# A nanobody against a Sel1 repeat family protein from Motiliproteus

The starting design was a 120-residue nanobody that sat against a mostly helical surface of a Sel1 repeat family protein from Motiliproteus, using its framework and its CDR2 and CDR3 loops.

Target sequence: MRNAITSLWLGLVLALGSPLGFGQTPDSLSETDMALGYYKPLAEQGGAYAQLTIGEIYMEGAGVKQDLVEAYAWFAVASAQGVDEATAIMEHVYTKLDEAEREQARALAEQYIEHYSAP

Starting design: EVQLAESGGGLVEPGGSLRLSCAASGRTISFFFMGWGRQAPGKQRELVATITSSGNIEYVDSVKGRFTISRDNAKNTVYLQMNSLKPEDTAVYYCNALYKDSSGTWTNSWGQGTQVTVSS

Folding the sequences together gives this model.
């Protein structure tokens, strides 16, 4: 890795106001600023397209650690609410899970469908 | 990457209407998830309306039936029509973009905000 001496230019680049830095400065990645935190209330009230979006956030690890079990569950509730894109994506995610994860994903999906479907 | 500039805020009486605009530059928004958030004094910022690249729309319950989000990809602009405004709608309103940047990294961007004040 670059030591502190050879990385002085890197520090200056950050100070020169790349305002997002590498697009993931600590301030831009705070829990309140992450896309997950902003979309979650919409998804939890039953917004099917917000549920699809959160599924994609977990699938890609966008500002959070990738979590395919969570992604599957959010896609499953969006799919149960008629979002066809979620169905294809959740099946694809399922193929990437091992057997223990598949059991977890199915159980979590059942819980999410019960709790986060629109009234 | 994308730069978002909101306009259209102001002071309005309860029951009144405002139309917010969000002009995007630096990137075309055709494939972005766009939205409007708001931050009332002493509260955390929350999304209140979202519109997908395909035009699918979500609202929080508190604004359903009163607010309408729309997008005009040809003008690279997103709108929020706010009707039947209530004092509880008083907040700074921010345009939001969720998209993959040129490096393929998911990015969540906000504009600088426009003040909406609903007072009797």
């Amino acid at each position: 890795m670059r030591n502190a001496i050879t990385s002085l230019w890197l520090g200056l680049v950050l100070a020169l106001g790349s305002p997002l830095g590498f697009g993931q400065t600590p301030d831009s990645l705070s829990e309140t600023d992450m896309a997950l935190g902003y979309y979650k209330p919409l998804a939890e009230q039953g917004g099917a397209y917000a549920q699809l979006t959160i599924g994609e956030i977990y699938m890609e690890g966008a500002g959070v650690k990738q979590d395919l079990v969570e992604a599957y569950a959010w896609f499953a509730v969006a799919s149960a609410q008629g979002v066809d894109e979620a169905t294809a994506i959740m099946e694809h995610v399922y193929t990437k899970l091992d057997e223990a994860e598949r059991e977890q994903a199915r159980a979590l999906a059942e819980q999410y469908i019960e709790h986060y479907s629109a009234p | 990457e994308v730069q978002l500039a909101e306009s259209g805020g102001g002071l309005v009486e309860p029951g009144g209407s405002l139309r917010l605009s969000c002009a995007a530059s630096g990137r075309t928004i055709s494939f972005f998830f766009m939205g409007w958030g708001r931050q009332a004094p002493g509260k955390q910022r929350e999304l209140v309306a979202t519109i997908t690249s395909s035009g699918n729309i979500e609202y929080v319950d508190s604004v359903k039936g009163r607010f309408t989000i729309s997008r005009d990809n040809a003008k690279n602009t997103v709108y929020l029509q706010m009707n039947s405004l209530k004092p509880e709608d008083t907040a700074v309103y921010y345009c939001n973009a969720l998209y993959k940047d040129s490096s393929g990294t998911w990015t969540n961007s906000w504009g600088q905000g426009t003040q909406v004040t609903v007072s009797s």

Residues are numbered sequentially along each chain, not by an antibody scheme. The binder's framework residues Arg45, Leu47, Val60 and Trp110 covered a patch formed by target Tyr38, Tyr39 and Leu42. CDR2 gathered around target Tyr49, while CDR3 reached target Ala35 and Glu60. All structures and outcomes here were computed, and none was measured.

1. E58R and Y59G changed CDR2, where Glu58 had hydrogen-bonded to the backbone of target Ala48 and Tyr49, and the backbone of Tyr59 to target Gln45. Predicted binding after these edits was greatly reduced. No reliable pose emerged, perhaps because arginine cannot accept hydrogen bonds as a carboxylate does and glycine loosened the strand.

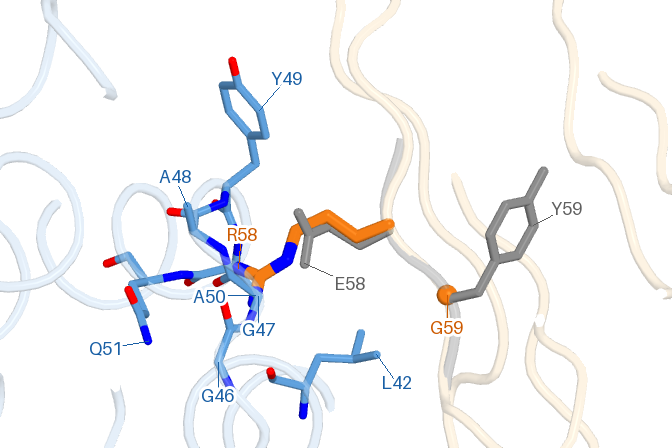
E58R and Y59G laid onto the earlier pose near target Ala48 and Tyr49, with old side chains gray, new ones orange and target residues blue. Here and below, any dashes link polar atoms that lie close in one sampled model; a bond that most other predictions lack is treated as absent in the text.

2. N56L, K100R, W106N and N108L were made in the starting design. Asn56 had hydrogen-bonded to target Tyr49, Lys100 and Trp106 had met target Glu60, and Asn108 had touched target Ala35. With these introduced, binding was predicted to weaken. The pose shifted: Leu56 kept only packing, and Arg100 and Asn106 left target Glu60 for target Leu12 and nearby residues. Losing the hold on Glu60 may have outweighed the new contacts.

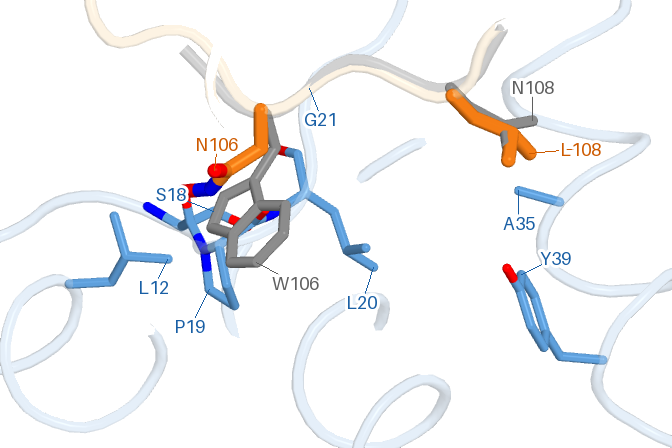
W106N and N108L near target Leu12, Pro19 and Ala35, with the old binder laid onto the new pose.

3. E58G and Y59W were combined with N96P and L98F. The CDR2 pair had bonded to target Gln45, Ala48 and Tyr49, while Asn96 had grazed target Tyr39 and Leu98 had rested on it. What we saw in the prediction was much looser binding. The binder could not be placed with confidence, plausibly because glycine removed the carboxylate and proline strained the base of CDR3.

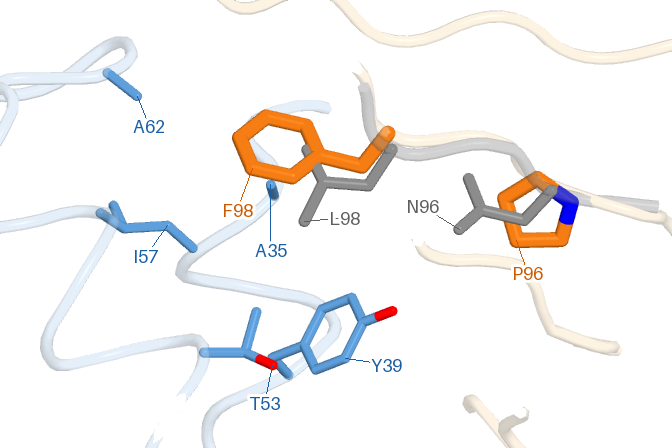
L98F and N96P laid onto the earlier pose near target Ala35 and Tyr39.

4. K100Y and W106G replaced the lysine that formed a salt bridge with target Glu60 and the tryptophan lying against target Glu60 and Ala62. Under this variant, the modelled interaction was strongly disfavoured. No dependable pose remained, suggesting that CDR3 could not spare both its charge pair and its large ring.

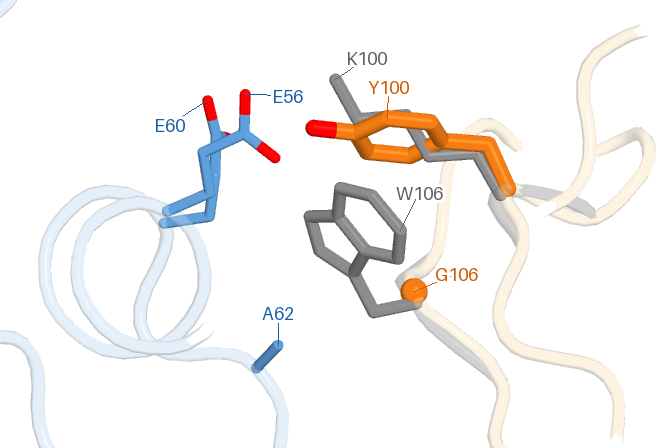
K100Y and W106G laid onto the earlier pose near target Glu60 and Ala62.

5. F33D, T50K, N56L and Y59H came together. Phe33 had brushed target Tyr39, Thr53 and Glu56, Thr50 had packed against target Tyr39, and the other two had bonded to target Tyr49 and Gln45. The set was a large setback for predicted binding. The pose was too uncertain to interpret, though placing charges beside an aromatic ring may have been costly.

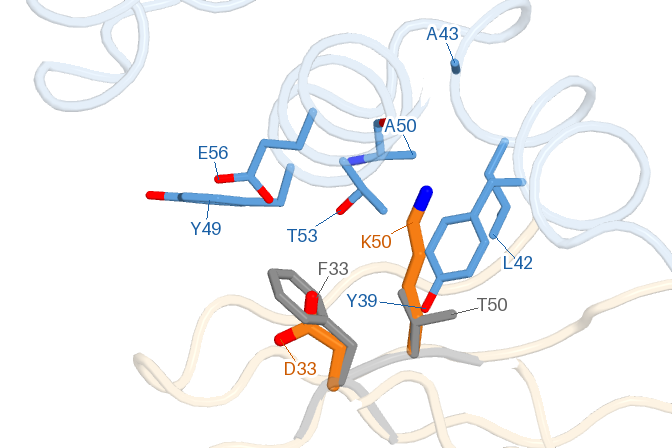
T50K and F33D laid onto the earlier pose near target Tyr39, Thr53 and Glu56.

6. I57E, K100R, T105I and N108L were tried on the still unchanged starting design. Ile57 and Thr105 had lacked lasting contacts, Lys100 had paired with target Glu60, and Asn108 had touched target Ala35. Predicted binding improved, and this became the running best. Arg100 kept the salt bridge and reached target Val13, while Leu108 stayed on target Ala35. In a shifted pose, binder Asn96 and the backbone of binder Gly37 gained hydrogen bonds to target Tyr38, though some other contacts lapsed. Leucine probably suited the nonpolar alanine, but K100R and N108L had also appeared in design 2, so their context mattered.

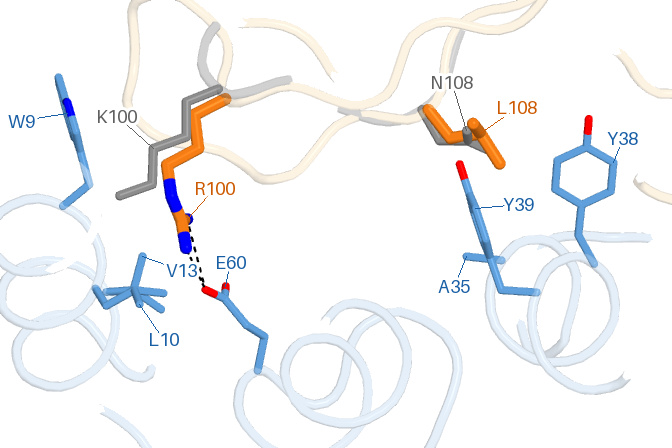
N108L and K100R near target Val13, Ala35 and Glu60, with the old binder laid onto the new pose.

7. N56A, E58M, L98Q and R100Y were applied to design 6. Asn56 and Glu58 had bonded around target Tyr49, Leu98 had touched target Tyr39 and Thr53, and Arg100 had paired with target Glu60. With these introduced, binding was expected to weaken sharply. No trustworthy pose was found, probably because several polar anchors went at once.

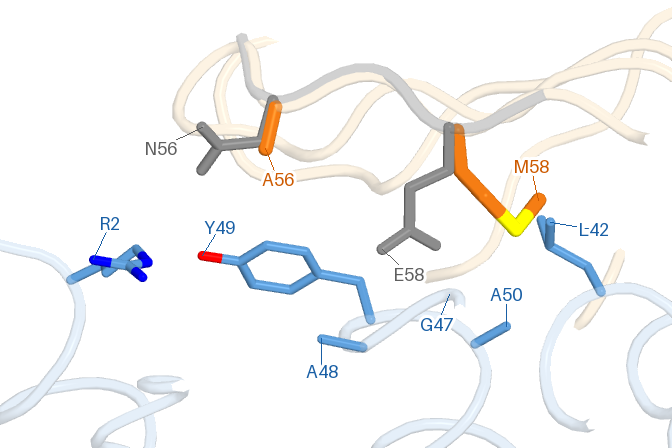
E58M and N56A laid onto the earlier pose near target Ala48, Tyr49 and Ala50.

8. N56Q and L108F enlarged the asparagine bonded to target Tyr49 and the leucine on target Ala35. The prediction showed much looser binding. Phe108 spread across target Met34, Ala35 and Tyr38, but the pose moved, Gln56 made no hydrogen bond, and binder Asn96 lost its bond to target Tyr39. The extra bulk may have pushed polar partners out of alignment.

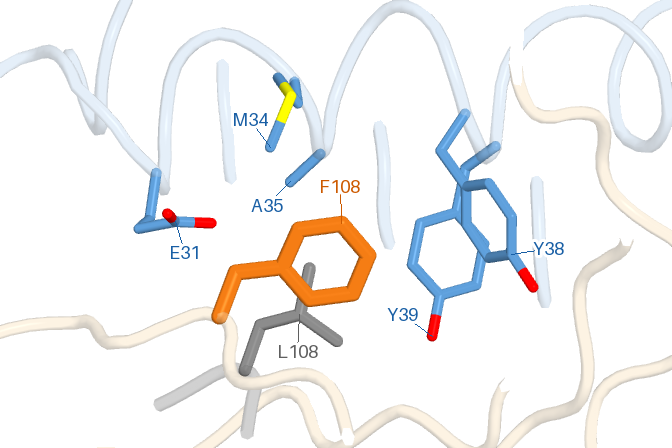
L108F beside target Met34, Ala35 and Tyr38.

9. E58L, N96H and R100D altered three polar contacts: Glu58 with the target backbone, Asn96 with target Tyr38 and Tyr39, and Arg100 with target Glu60. Under this variant, the computed interaction was heavily disfavoured, with no settled pose. Leucine's side chain cannot hydrogen-bond, and aspartate would probably repel target Glu60.

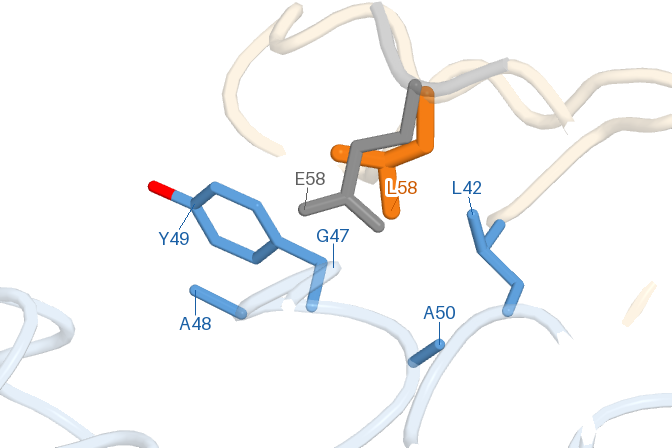
E58L laid onto the earlier pose near target Ala48, Tyr49 and Ala50.

10. T50K and I105L changed a threonine that only skimmed target Tyr39 and Leu42 and an isoleucine with no regular partner. The pair was a major setback for predicted binding and left the placement uncertain. As in design 5, a long, charged lysine may have fitted poorly beside that patch, although T50K was never tested alone.

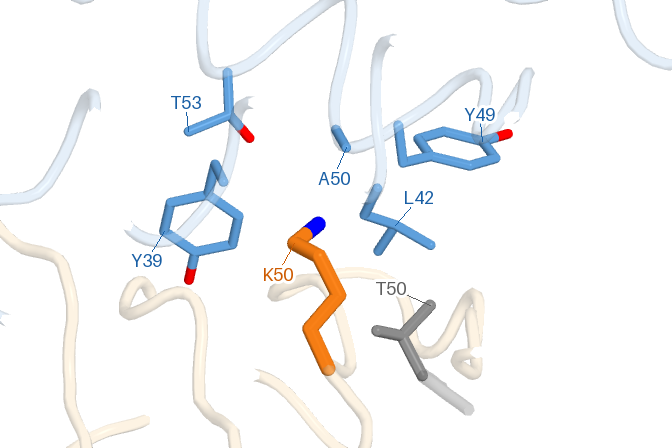
T50K near target Tyr39 and Leu42.

11. T52I, E58D and L98S edited Thr52 on target Tyr49, Glu58 on the backbone of target Ala48 to Ala50, and Leu98 on target Tyr39 and Thr53. Modelled binding afterwards was reduced. In a shifted pose Ile52 still met target Tyr49, but Asp58 missed the bond to target Ala50 and Ser98 hardly reached target Tyr39. Both of the latter side chains were plausibly too short.

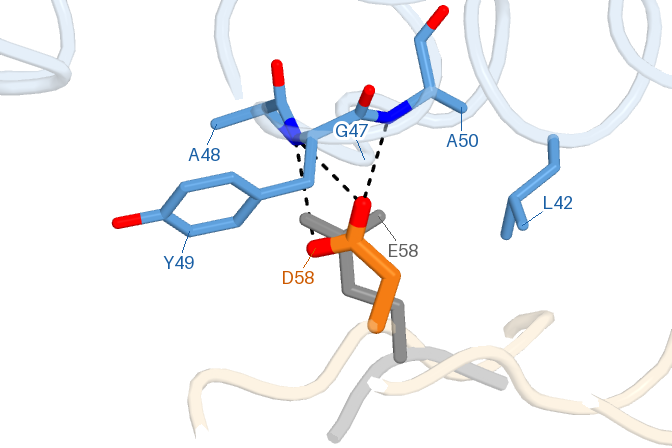
E58D beside target Ala48, Tyr49 and Ala50.

12. F32L, F33I and S54R changed peripheral positions, of which only Phe33 had made even light contact, with target Leu52 and Thr53. With these introduced, binding was predicted to improve, and the design replaced design 6 as the running best. Arg54 formed a salt bridge with target Glu85. As the pose adjusted, binder Trp106 reached target Ile57 and binder Asn56 lost its hydrogen bond. The new charge pair was a likely contributor, but could not be separated from the CDR1 edits.

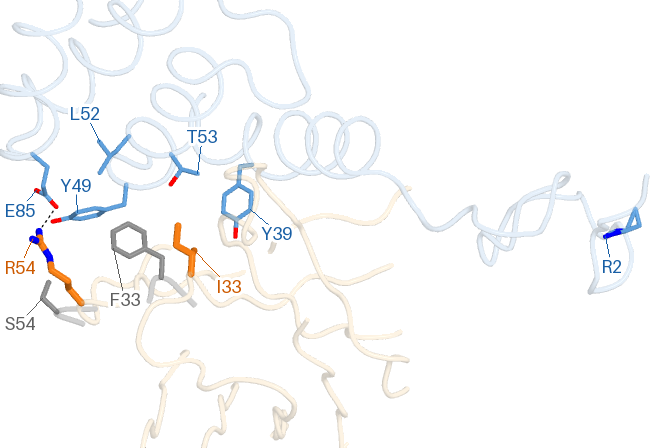
F33I and S54R with target Tyr39, Thr53 and Glu85.

13. N56F and E58L put hydrophobic side chains where Asn56 had leaned on target Tyr49 and Glu58 had bonded to the adjoining backbone. We saw far looser predicted binding than for design 12, and no credible pose. Covering backbone amides without offering them an acceptor was probably unfavourable.

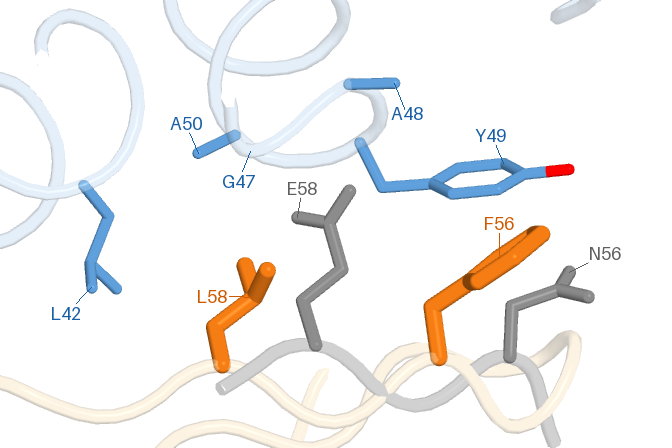
E58L and N56F near target Gly47, Ala48 and Tyr49.

14. S30Y and D101N replaced two residues with no persistent target contact. Under this variant, the modelled interaction was favoured, and it became the running best. Tyr30 stayed unengaged, whereas Asn101 hydrogen-bonded to target Glu31. Binder Ile105 also met that glutamate, and binder Trp106 gained a backbone-to-backbone bond with target Ala62. Removing a negative charge may have let CDR3 settle closer to this acidic surface, though neither edit was isolated.

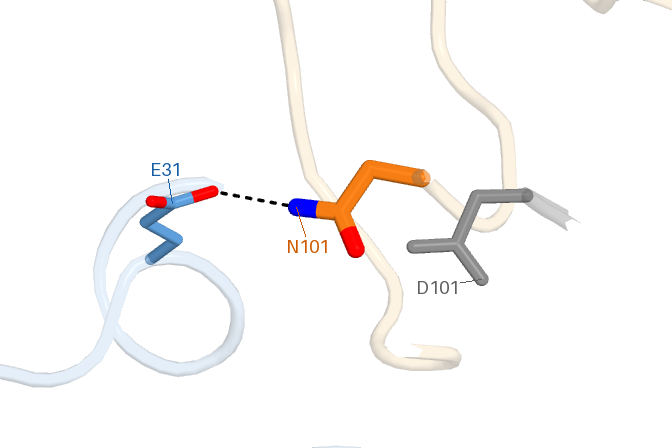
D101N beside target Glu31.

15. T52R and E58Y were made in design 14, where both old residues had touched target Tyr49 and Glu58 had bonded to the backbone around it. Together they were a severe setback for predicted binding. No pose could be trusted; the two bulky replacements may have crowded the site while giving up the carboxylate's bonds.

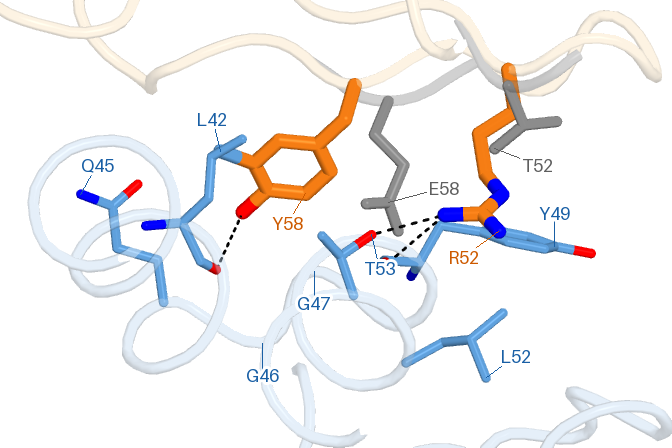
E58Y and T52R near target Leu42, Gly47 and Tyr49.

16. N56D, I105E and L108T changed Asn56 on target Tyr49, Ile105 on target Glu31, Ala62 and Gly63, and Leu108 on target Ala35 and Tyr38. Computed binding afterwards was greatly reduced. Asp56 gained a hydrogen bond, but Glu105 kept only target Gly63, Thr108 kept only target Ala35, and backbone bonds to target Gln45 and Ala62 disappeared. Repulsion from target Glu31 and thinner hydrophobic packing were plausible causes.

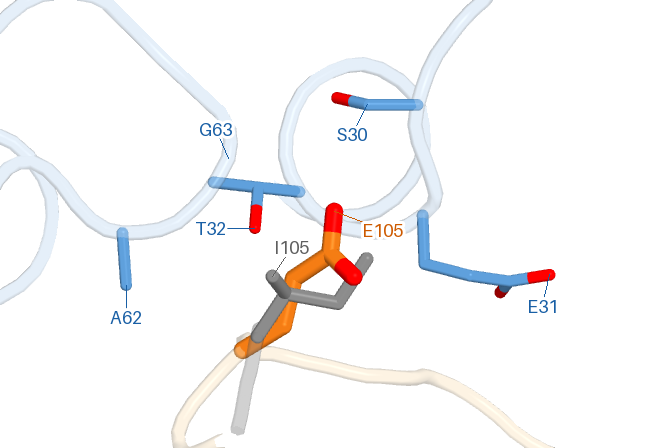
I105E near target Glu31, Ala62 and Gly63.

17. L98W and R100N replaced the leucine on target Tyr39 and the arginine paired with target Glu60. With both introduced, binding was predicted to weaken. Trp98 reached widely, adding target Thr32, Ala35, Ile57 and Ala62, but the pose shifted, Asn100 found no stable partner, and binder Asn101 lost its bond to target Glu31. The added packing apparently did not repay the lost polar contacts.

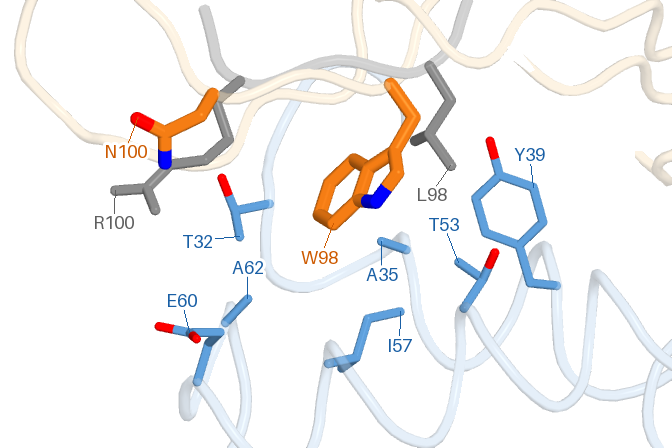
L98W and R100N near target Tyr39, Ile57 and Glu60.

The overall best was design 14, which carried S30Y, F32L, F33I, S54R, I57E, K100R, D101N, T105I and N108L. It had a confidently modelled interface and was predicted to bind far better than the starting design.

Final design: EVQLAESGGGLVEPGGSLRLSCAASGRTIYFLIMGWGRQAPGKQRELVATITSRGNEEYVDSVKGRFTISRDNAKNTVYLQMNSLKPEDTAVYYCNALYRNSSGIWTLSWGQGTQVTVSS

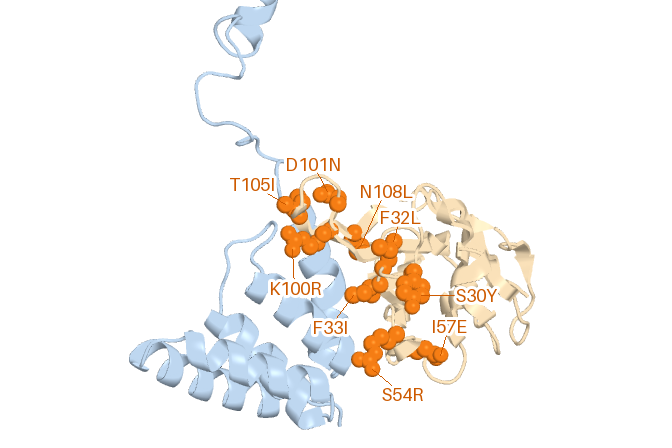
The final complex, with the target pale blue, the binder pale orange and side chains that differ from the start as orange spheres.

Against this target, the predictions favoured a hydrophobic centre surrounded by well-matched polar contacts. Binder Leu47, Leu98, Leu108 and Trp110 covered target Ala35, Tyr38 and Tyr39, while a glutamate at binder position 58 held the backbone of target Ala48 to Ala50. The acidic rim was best met by arginine at binder positions 54 and 100, facing target Glu85 and Glu60, and by neutral asparagine at 101, facing target Glu31. Binder Ile105 and Trp106 supplied nonpolar bulk around target Ala62.

The predictions disfavoured every design that replaced binder Glu58, even with aspartate, or that changed binder Asn56, Leu98 or Trp106. They also went against designs that removed the binder's positive charge at 100, or placed lysine at 50, glutamate at 105, or phenylalanine or threonine at 108. Because edits always came in groups, these preferences are inferences, and they are firmest where the pattern recurred, as at binder positions 58 and 100.